A methionine sits among leucines, a valine and several glutamines on the helical face of a YlbF family regulator from a Bacillota bacterium, the target of the nanobody examined here. Every structure and every verdict on binding below comes from computation, with no experiment behind it.

Target sequence: MIKEKAAELAAAIKESEEYKGLQSARARVKLDPNASDLLDRLQLLQEKIIGLQQQGQAITQEVVEELRTLEGQMQLNLTLRHMVESQQKFEDLMDGVNQILAETLN

Starting nanobody: QLQLVESGGGLVQAGGSMRLSCAASRNVIIWRVGWHRQAPGKQRELVAKIYLGFTYYADSVKGRFTISRDNTKNTVYLQMNSLKVEDTAVYYCAAAETSDSPPYWGQGTQVTVSS

This is the structural model for those sequences.
Amino acid sequence: MIKEKAAELAAAIKESEEYKGLQSARARVKLDPNASDLLDRLQLLQEKIIGLQQQGQAITQEVVEELRTLEGQMQLNLTLRHMVESQQKFEDLMDGVNQILAETLN
Amino acid sequence: QLQLVESGGGLVQAGGSMRLSCAASRNVIIWRVGWHRQAPGKQRELVAKIYLGFTYYADSVKGRFTISRDNTKNTVYLQMNSLKVEDTAVYYCAAAETSDSPPYWGQGTQVTVSS
Repeated sequence: MIKEKAAELAAAIKESEEYKGLQSARARVKLDPNASDLLDRLQLLQEKIIGLQQQGQAITQEVVEELRTLEGQMQLNLTLRHMVESQQKFEDLMDGVNQILAETLN
Repeated sequence: QLQLVESGGGLVQAGGSMRLSCAASRNVIIWRVGWHRQAPGKQRELVAKIYLGFTYYADSVKGRFTISRDNTKNTVYLQMNSLKVEDTAVYYCAAAETSDSPPYWGQGTQVTVSS
């Protein structure tokens, strides 16, 4: 019974405009070479930052400036802006679901 | 394991300003970091969030609150201007590595806005 209701909830979530919109936005990023390139560059910078921290080294001003430049370029990319906005809308839906559960069980 | 420590809360007059800080024990530059608040008798609500320079604000705070990050520190800020009595709440910092992972939460800092 509980597992069956959980499956019904998951199916309803997958039919939501928020879920469909997020999946569509992610697909658009994969098809946009500029958006994909920016995400690749971000991934490399993130790995560099993680490596420095794991070695006990401070993040340099050069890394901070590189991150700021990359963030600016990402914010100008409409495909990435749309994906981030779609992710937030989906998170809002899930927060609402989680709040209902918390209030009901309390 | 991540620890978040909020600071900067206190008592302020309506119309005033206050800045909250969230200090992280590890690098959170690539994390989603945000501020939530919980007023007495109400549910916790998202106030603002930052991810790679992208920002989100609840409608009730747009134009008055600004979230920002100091990339040279593991610190995220919430600048609160034009404060209203309705902004009175415990403010919590939250950080998540991915959109699918549960967030880490700080202990909260009280903000009280008096008329």

Numbering runs sequentially along each chain, without an antibody scheme. At the start, the binder's CDR2 meets that methionine, M74, through L52 and F54, while CDR1 lies against target Q46, I49, Q53 and L67. Binder R32 and K49 form salt bridges with target E91, and CDR3 touches target Q87. Each candidate is built from the parent, the highest-ranked design at that point, and replaces it only by ranking higher.

The first candidate carries F54Q, and after this edit the predicted affinity for the target is lower. In CDR2, the phenylalanine rests against target M74, Q75, R81 and V84. Glutamine still reaches R81 and V84 and adds a hydrogen bond to the M74 backbone, but gives up the packing against M74 and Q75. The new bond apparently cannot repay the loss of a broad ring.

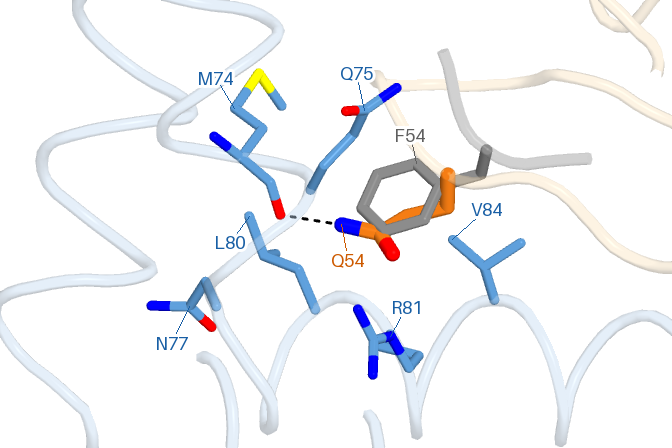
The F54Q edit beside target M74, Q75, R81 and V84, with the old side chain gray, the new one orange and target residues blue. The close-ups each come from a single predicted structure, whose polar contacts are dashed; the text goes by what most predictions agree on, which may be fewer bonds.

With Y51W, also in CDR2, the binder is expected to bind more avidly. The tyrosine has no consistent contact with the target, whereas tryptophan reaches target L42, M74 and V84. Its larger ring system probably spans a gap and buries more of this hydrophobic patch. This candidate becomes the parent.

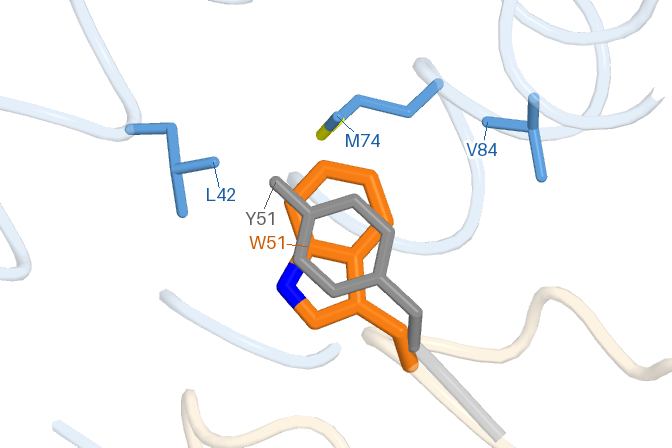
The Y51W edit with target L42, M74 and V84.

In the L52E variant, the modelled interaction is greatly weakened. This CDR2 leucine lies against target L42, E71 and M74; glutamate meets target Q46 instead, and the binder shifts. CDR1 picks up contacts, but binder W51 leaves target M74, and binder F54 leaves target Q75 and R81. A negative charge is likely unwelcome between nonpolar side chains and another glutamate.

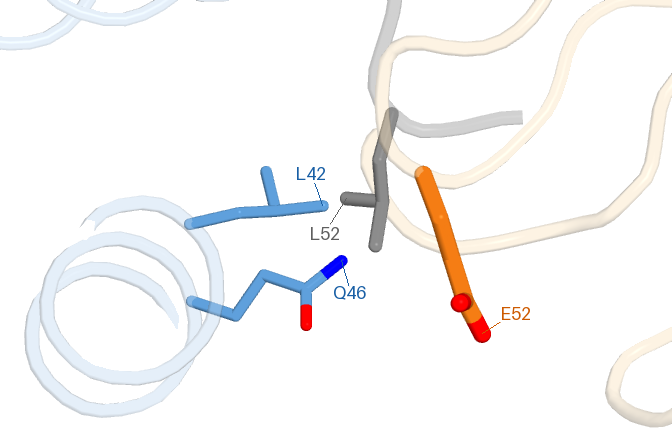
The L52E edit near target L42 and Q46, with the old binder laid onto the new pose.

The Y56N edit in CDR2 is roughly neutral with respect to predicted affinity. Asparagine touches target Q88 as tyrosine does, and the backbone of binder L52 and G53 gains hydrogen bonds to target Q75. A ring seems dispensable here, but with no clear gain the parent keeps Y56.

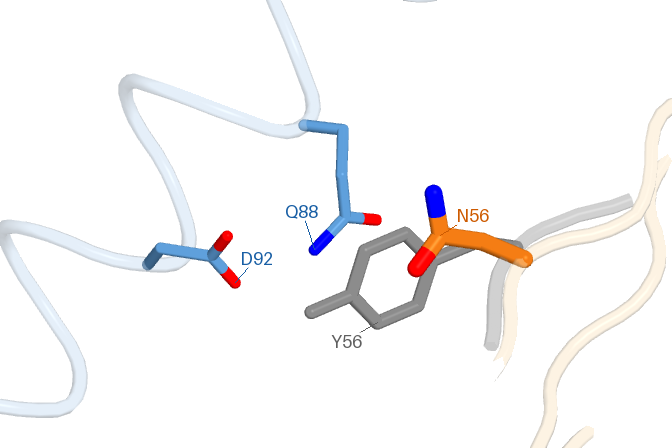
The Y56N edit with target Q88 and D92.

Our model estimates that F54H and Y56Q together diminish binding sharply. Histidine keeps target Q75 and V84 but loses M74 and R81. Glutamine stays against target Q88 and hydrogen-bonds to D92, while binder K49 loses its bond to Q88. Poorer coverage of the methionine would echo F54Q, although the paired edits cannot be judged separately.

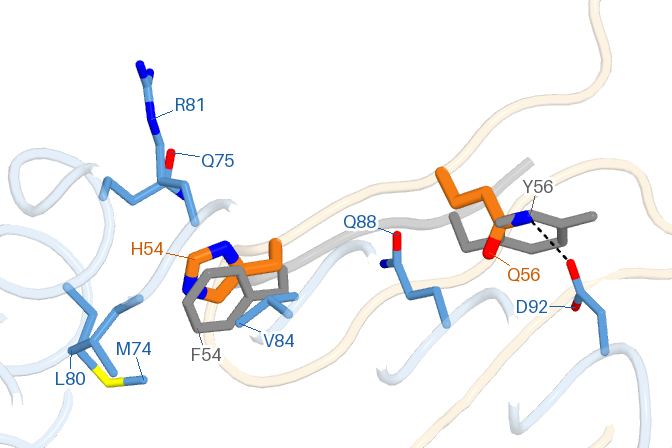
The F54H and Y56Q edits with target M74, Q75, R81, V84, Q88 and D92.

If W51I is engineered into the parent, the target is predicted to find it a looser partner. Isoleucine retains target V84 but falls short of L42 and M74. Binder R32 gains a salt bridge to target E91 without rescuing the result. Position 51 appears to need reach as well as hydrophobicity, and W51 stays.

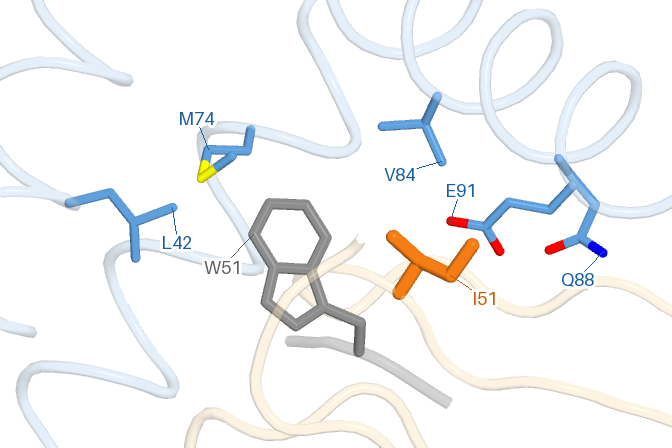
The W51I edit with target L42, M74 and V84.

After I29L in CDR1 and F54Y in CDR2, the computed affinity is about the same. Leucine keeps target L67 and trades I49 for I59. Tyrosine preserves all the phenylalanine's contacts and adds a hydrogen bond to the backbone of target M74. Both edits conserve the character of the side chain, which may explain the tolerance. Neither is carried forward.

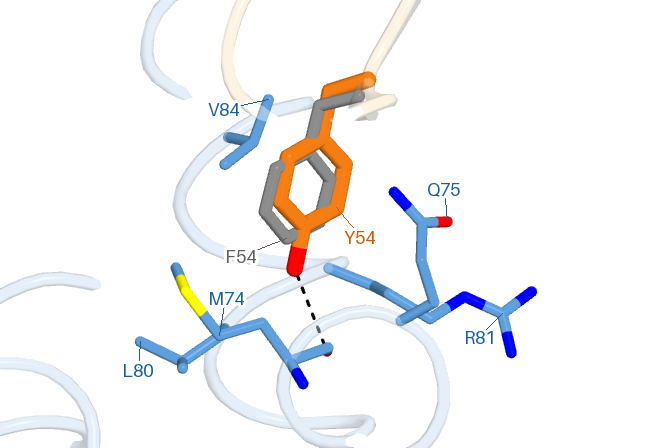
The F54Y edit with target M74, Q75, R81 and V84.

With G53W in CDR2 and S99Y in CDR3, the binder is expected to bind far less avidly. The original small residues only graze the target. Tryptophan now presses against target E71, M74 and Q75, and tyrosine against Q87 and E91. However, binder W51 and L52 both lose target M74, and binder F54 loses target Q75. The added bulk seems to make its contacts at the expense of established ones.

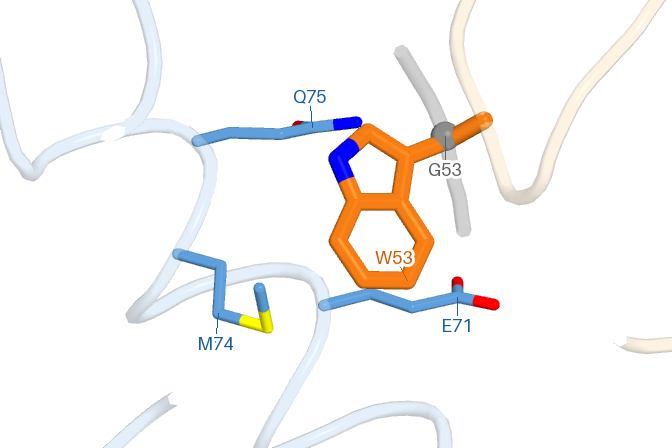
The G53W edit with target E71, M74 and Q75.

In the variant combining W51Y and F54M, the predicted interaction is much weaker. The parent's rings together cover target L42, M74, Q75, R81 and V84. With both replaced, the binder cannot be placed reliably, so there are no new contacts to interpret. Undoing Y51W plausibly contributes, but each edit's share is unknown.

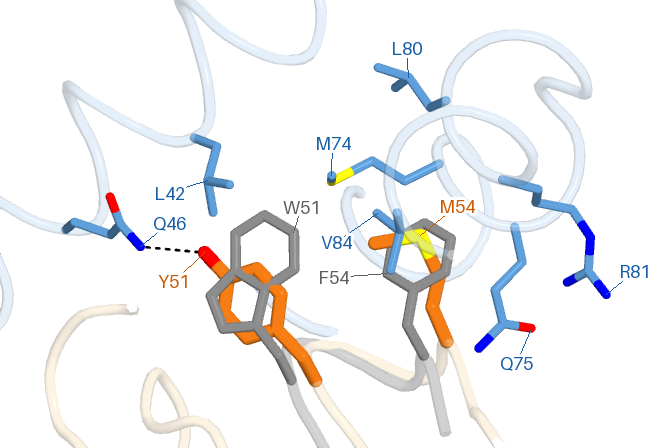
The W51Y and F54M edits with target L42, M74, Q75, R81 and V84.

The G53H edit reduces predicted affinity. Histidine settles against target E71 and Q75, which glycine merely brushes, while the neighbouring binder F54 loses Q75. The same loss accompanies tryptophan at this position, suggesting that glycine leaves room for the rest of CDR2 to seat itself. The parent keeps G53.

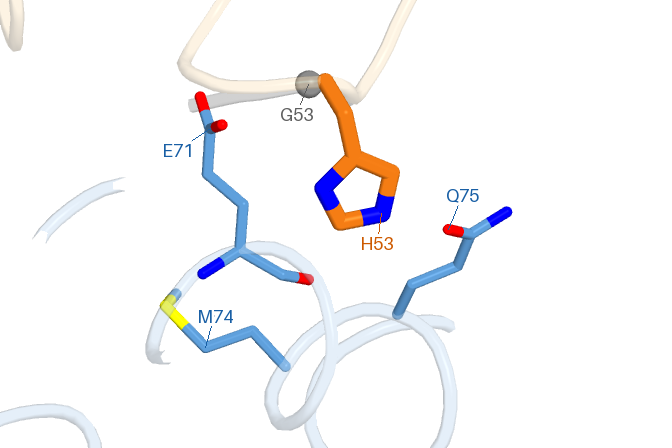
The G53H edit with target E71, M74 and Q75.

Our model estimates that I30F in CDR1, together with Y56D in CDR2, boosts binding. Isoleucine touches only target Q46, while phenylalanine extends to the nonpolar L42 and I49 as well. Aspartate keeps the contact with target Q88 but sits near the like charge of D92, a possible cost. Binder R32 also gains a salt bridge to target E91. The pair alone cannot show which edit helps, and both pass into the new parent.

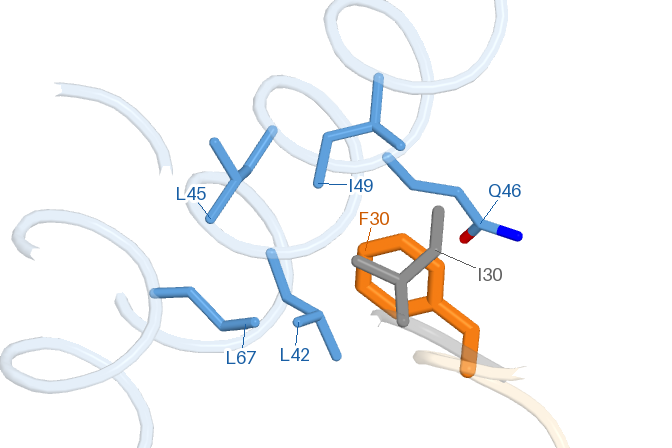
The I30F edit with target L42, L45, Q46, I49 and L67.

If T55P in CDR2 and S99G in CDR3 are introduced, the target is expected to find the binder a much looser partner. Threonine's backbone hydrogen bond to target Q88 disappears, as do serine's hydrogen bond and packing with target E91. Neither replacement keeps a steady contact, and binder W51 slips off target M74. Proline restricts a backbone and glycine frees it, so altered loop shapes may add to the damage.

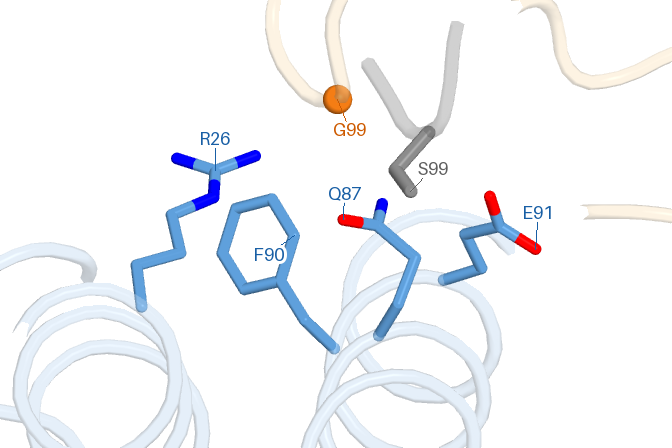
The S99G edit with target R26, Q87, F90 and E91.

After F30I, which restores isoleucine while keeping D56, the predicted affinity is lower. The side chain withdraws from target L42 and I49 and touches only Q46. This reversal isolates one half of the earlier pair and shows that F30 contributes in its own right, probably by covering those hydrophobic residues. It remains in the parent.

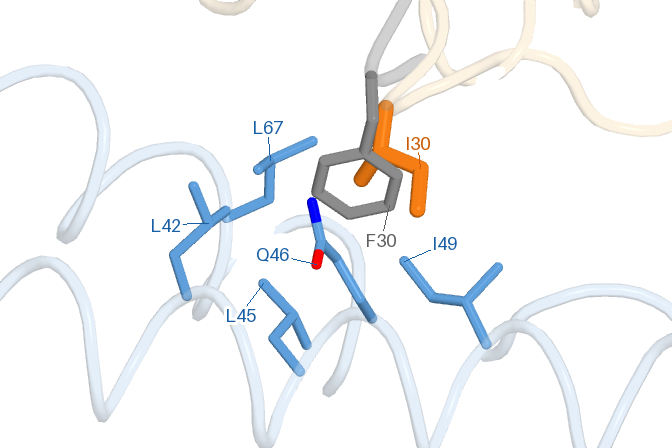
The F30I edit with target L42, Q46 and I49.

With I29A and S99G, the binder is predicted to hold the target far less tightly. In CDR1, alanine loses target I49 and scarcely reaches L67; in CDR3, glycine gives up the hydrogen bond to target E91. Binder F30 spreads onto target L45 and L67, but binder W51 loses target M74. Trimming both loops presumably removes support at separate parts of the site.

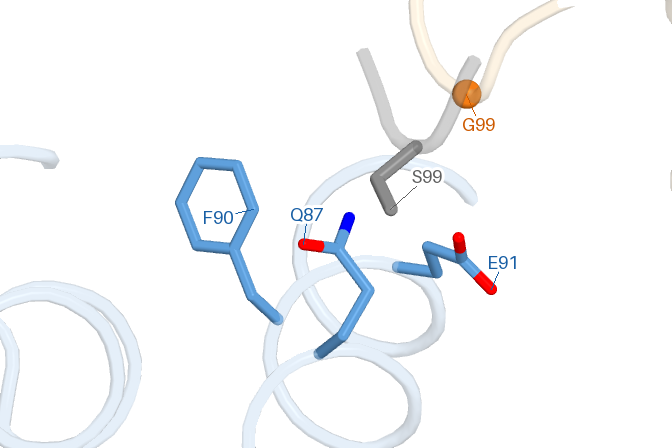
The S99G edit with target Q87, F90 and E91.

In the variant with T55P alone, the computed interaction is weakened. Proline, which has no amide hydrogen and little backbone freedom, loses threonine's backbone bond to target Q88. Binder K49 also loses its bond to that residue's backbone. The drop is smaller than when S99G accompanies the edit, which suggests that serine 99 matters too.

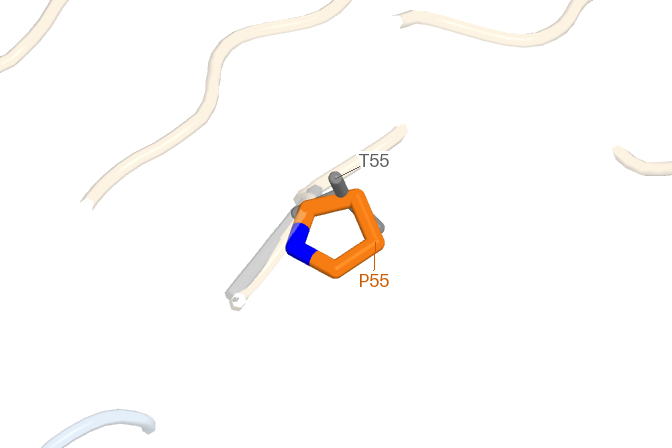
The T55P edit, with no target residue close enough to be drawn.

The P103I edit in CDR3 reduces modelled affinity. Proline only skims target N98 and isoleucine makes no lasting contact, so the local contacts do not explain the result. Farther away, binder Q43 and K49 lose hydrogen bonds to target E103 and Q88, respectively. Proline may help by shaping the loop, and it is retained.

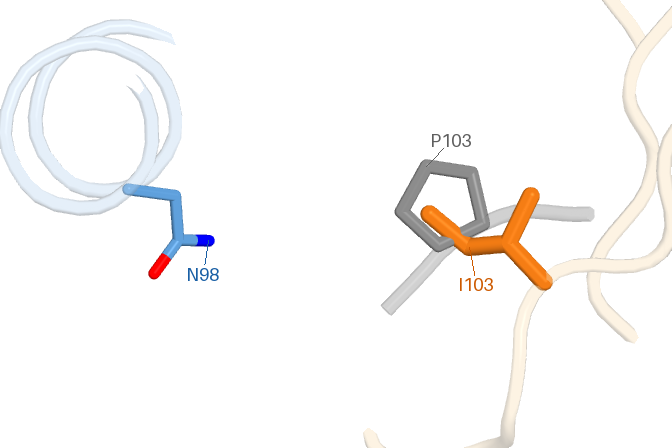
The P103I edit with target N98.

Our model estimates that W51N greatly diminishes binding. In this parent, tryptophan lies against target M74 and V84, and the small, polar asparagine holds neither. Binder K49 and T55 also lose their hydrogen bonds to target Q88. New polar contacts form with target Q87 and D95, but seem a poor exchange for covering the hydrophobic patch.

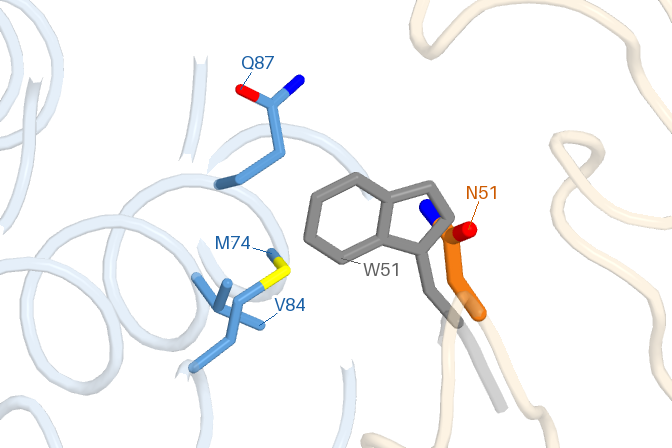
The W51N edit with target M74, V84 and Q87.

If K49R is engineered into CDR2, the target is predicted to find the binder a tighter partner. Like lysine, arginine lies against target Q88, bonds to its backbone and forms salt bridges with E91 and D92, so its own contacts do not explain the gain. Elsewhere, binder S99 and D100 engage target R26, and binder D56 no longer sits close to target D92, although binder T55 loses its bond to Q88. The broader charged group may permit a more favorable polar network. The edit is kept.

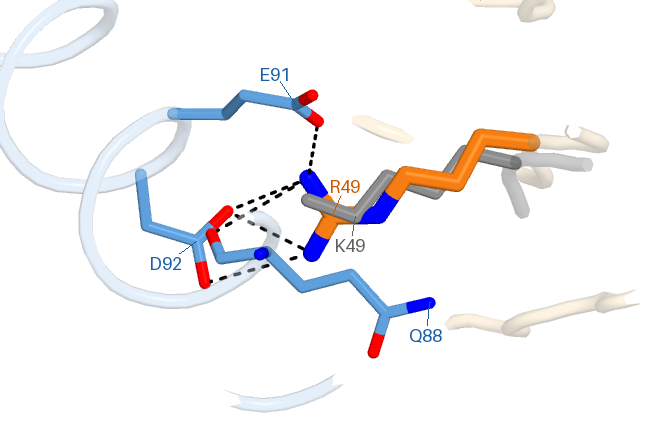
The K49R edit with target Q88, E91 and D92.

This candidate is the best overall. It carries I30F, K49R, Y51W and Y56D, has a confidently modelled interface, and ranks far above the start in predicted binding.

Final nanobody: QLQLVESGGGLVQAGGSMRLSCAASRNVIFWRVGWHRQAPGKQRELVARIWLGFTDYADSVKGRFTISRDNTKNTVYLQMNSLKVEDTAVYYCAAAETSDSPPYWGQGTQVTVSS

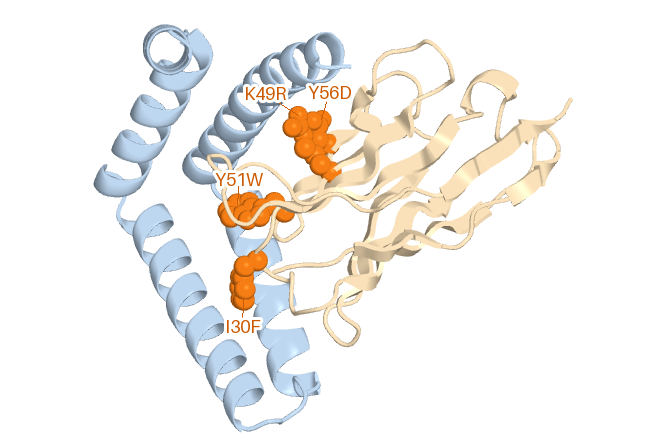
The whole final complex, with the target pale blue, the binder pale orange and the side chains that differ from the start as orange spheres.

For this target, the predictions favor broad hydrophobic cover over M74, L42 and V84. In the binder, that means tryptophan at 51, leucine at 52 and phenylalanine at 54, where tyrosine also appears tolerated, with glycine at 53 leaving them room. CDR1 extends the cover to target I49 and L67 with a sizeable aliphatic residue at 29 and an aromatic one at 30.

Facing target Q88, E91 and D92, the predictions favor positive charge and hydrogen bonding, supplied by binder R32 and R49, with S99 and D100 reaching target R26. Binder position 56 seems more forgiving and does not need a ring. The edits to avoid are a negative charge at 52, bulk at 53, smaller side chains at 51 or 54, proline at 55, isoleucine in place of P103 and probably glycine at 99. A new contact is worth little in these models when it comes at the cost of the packing around the target's methionine.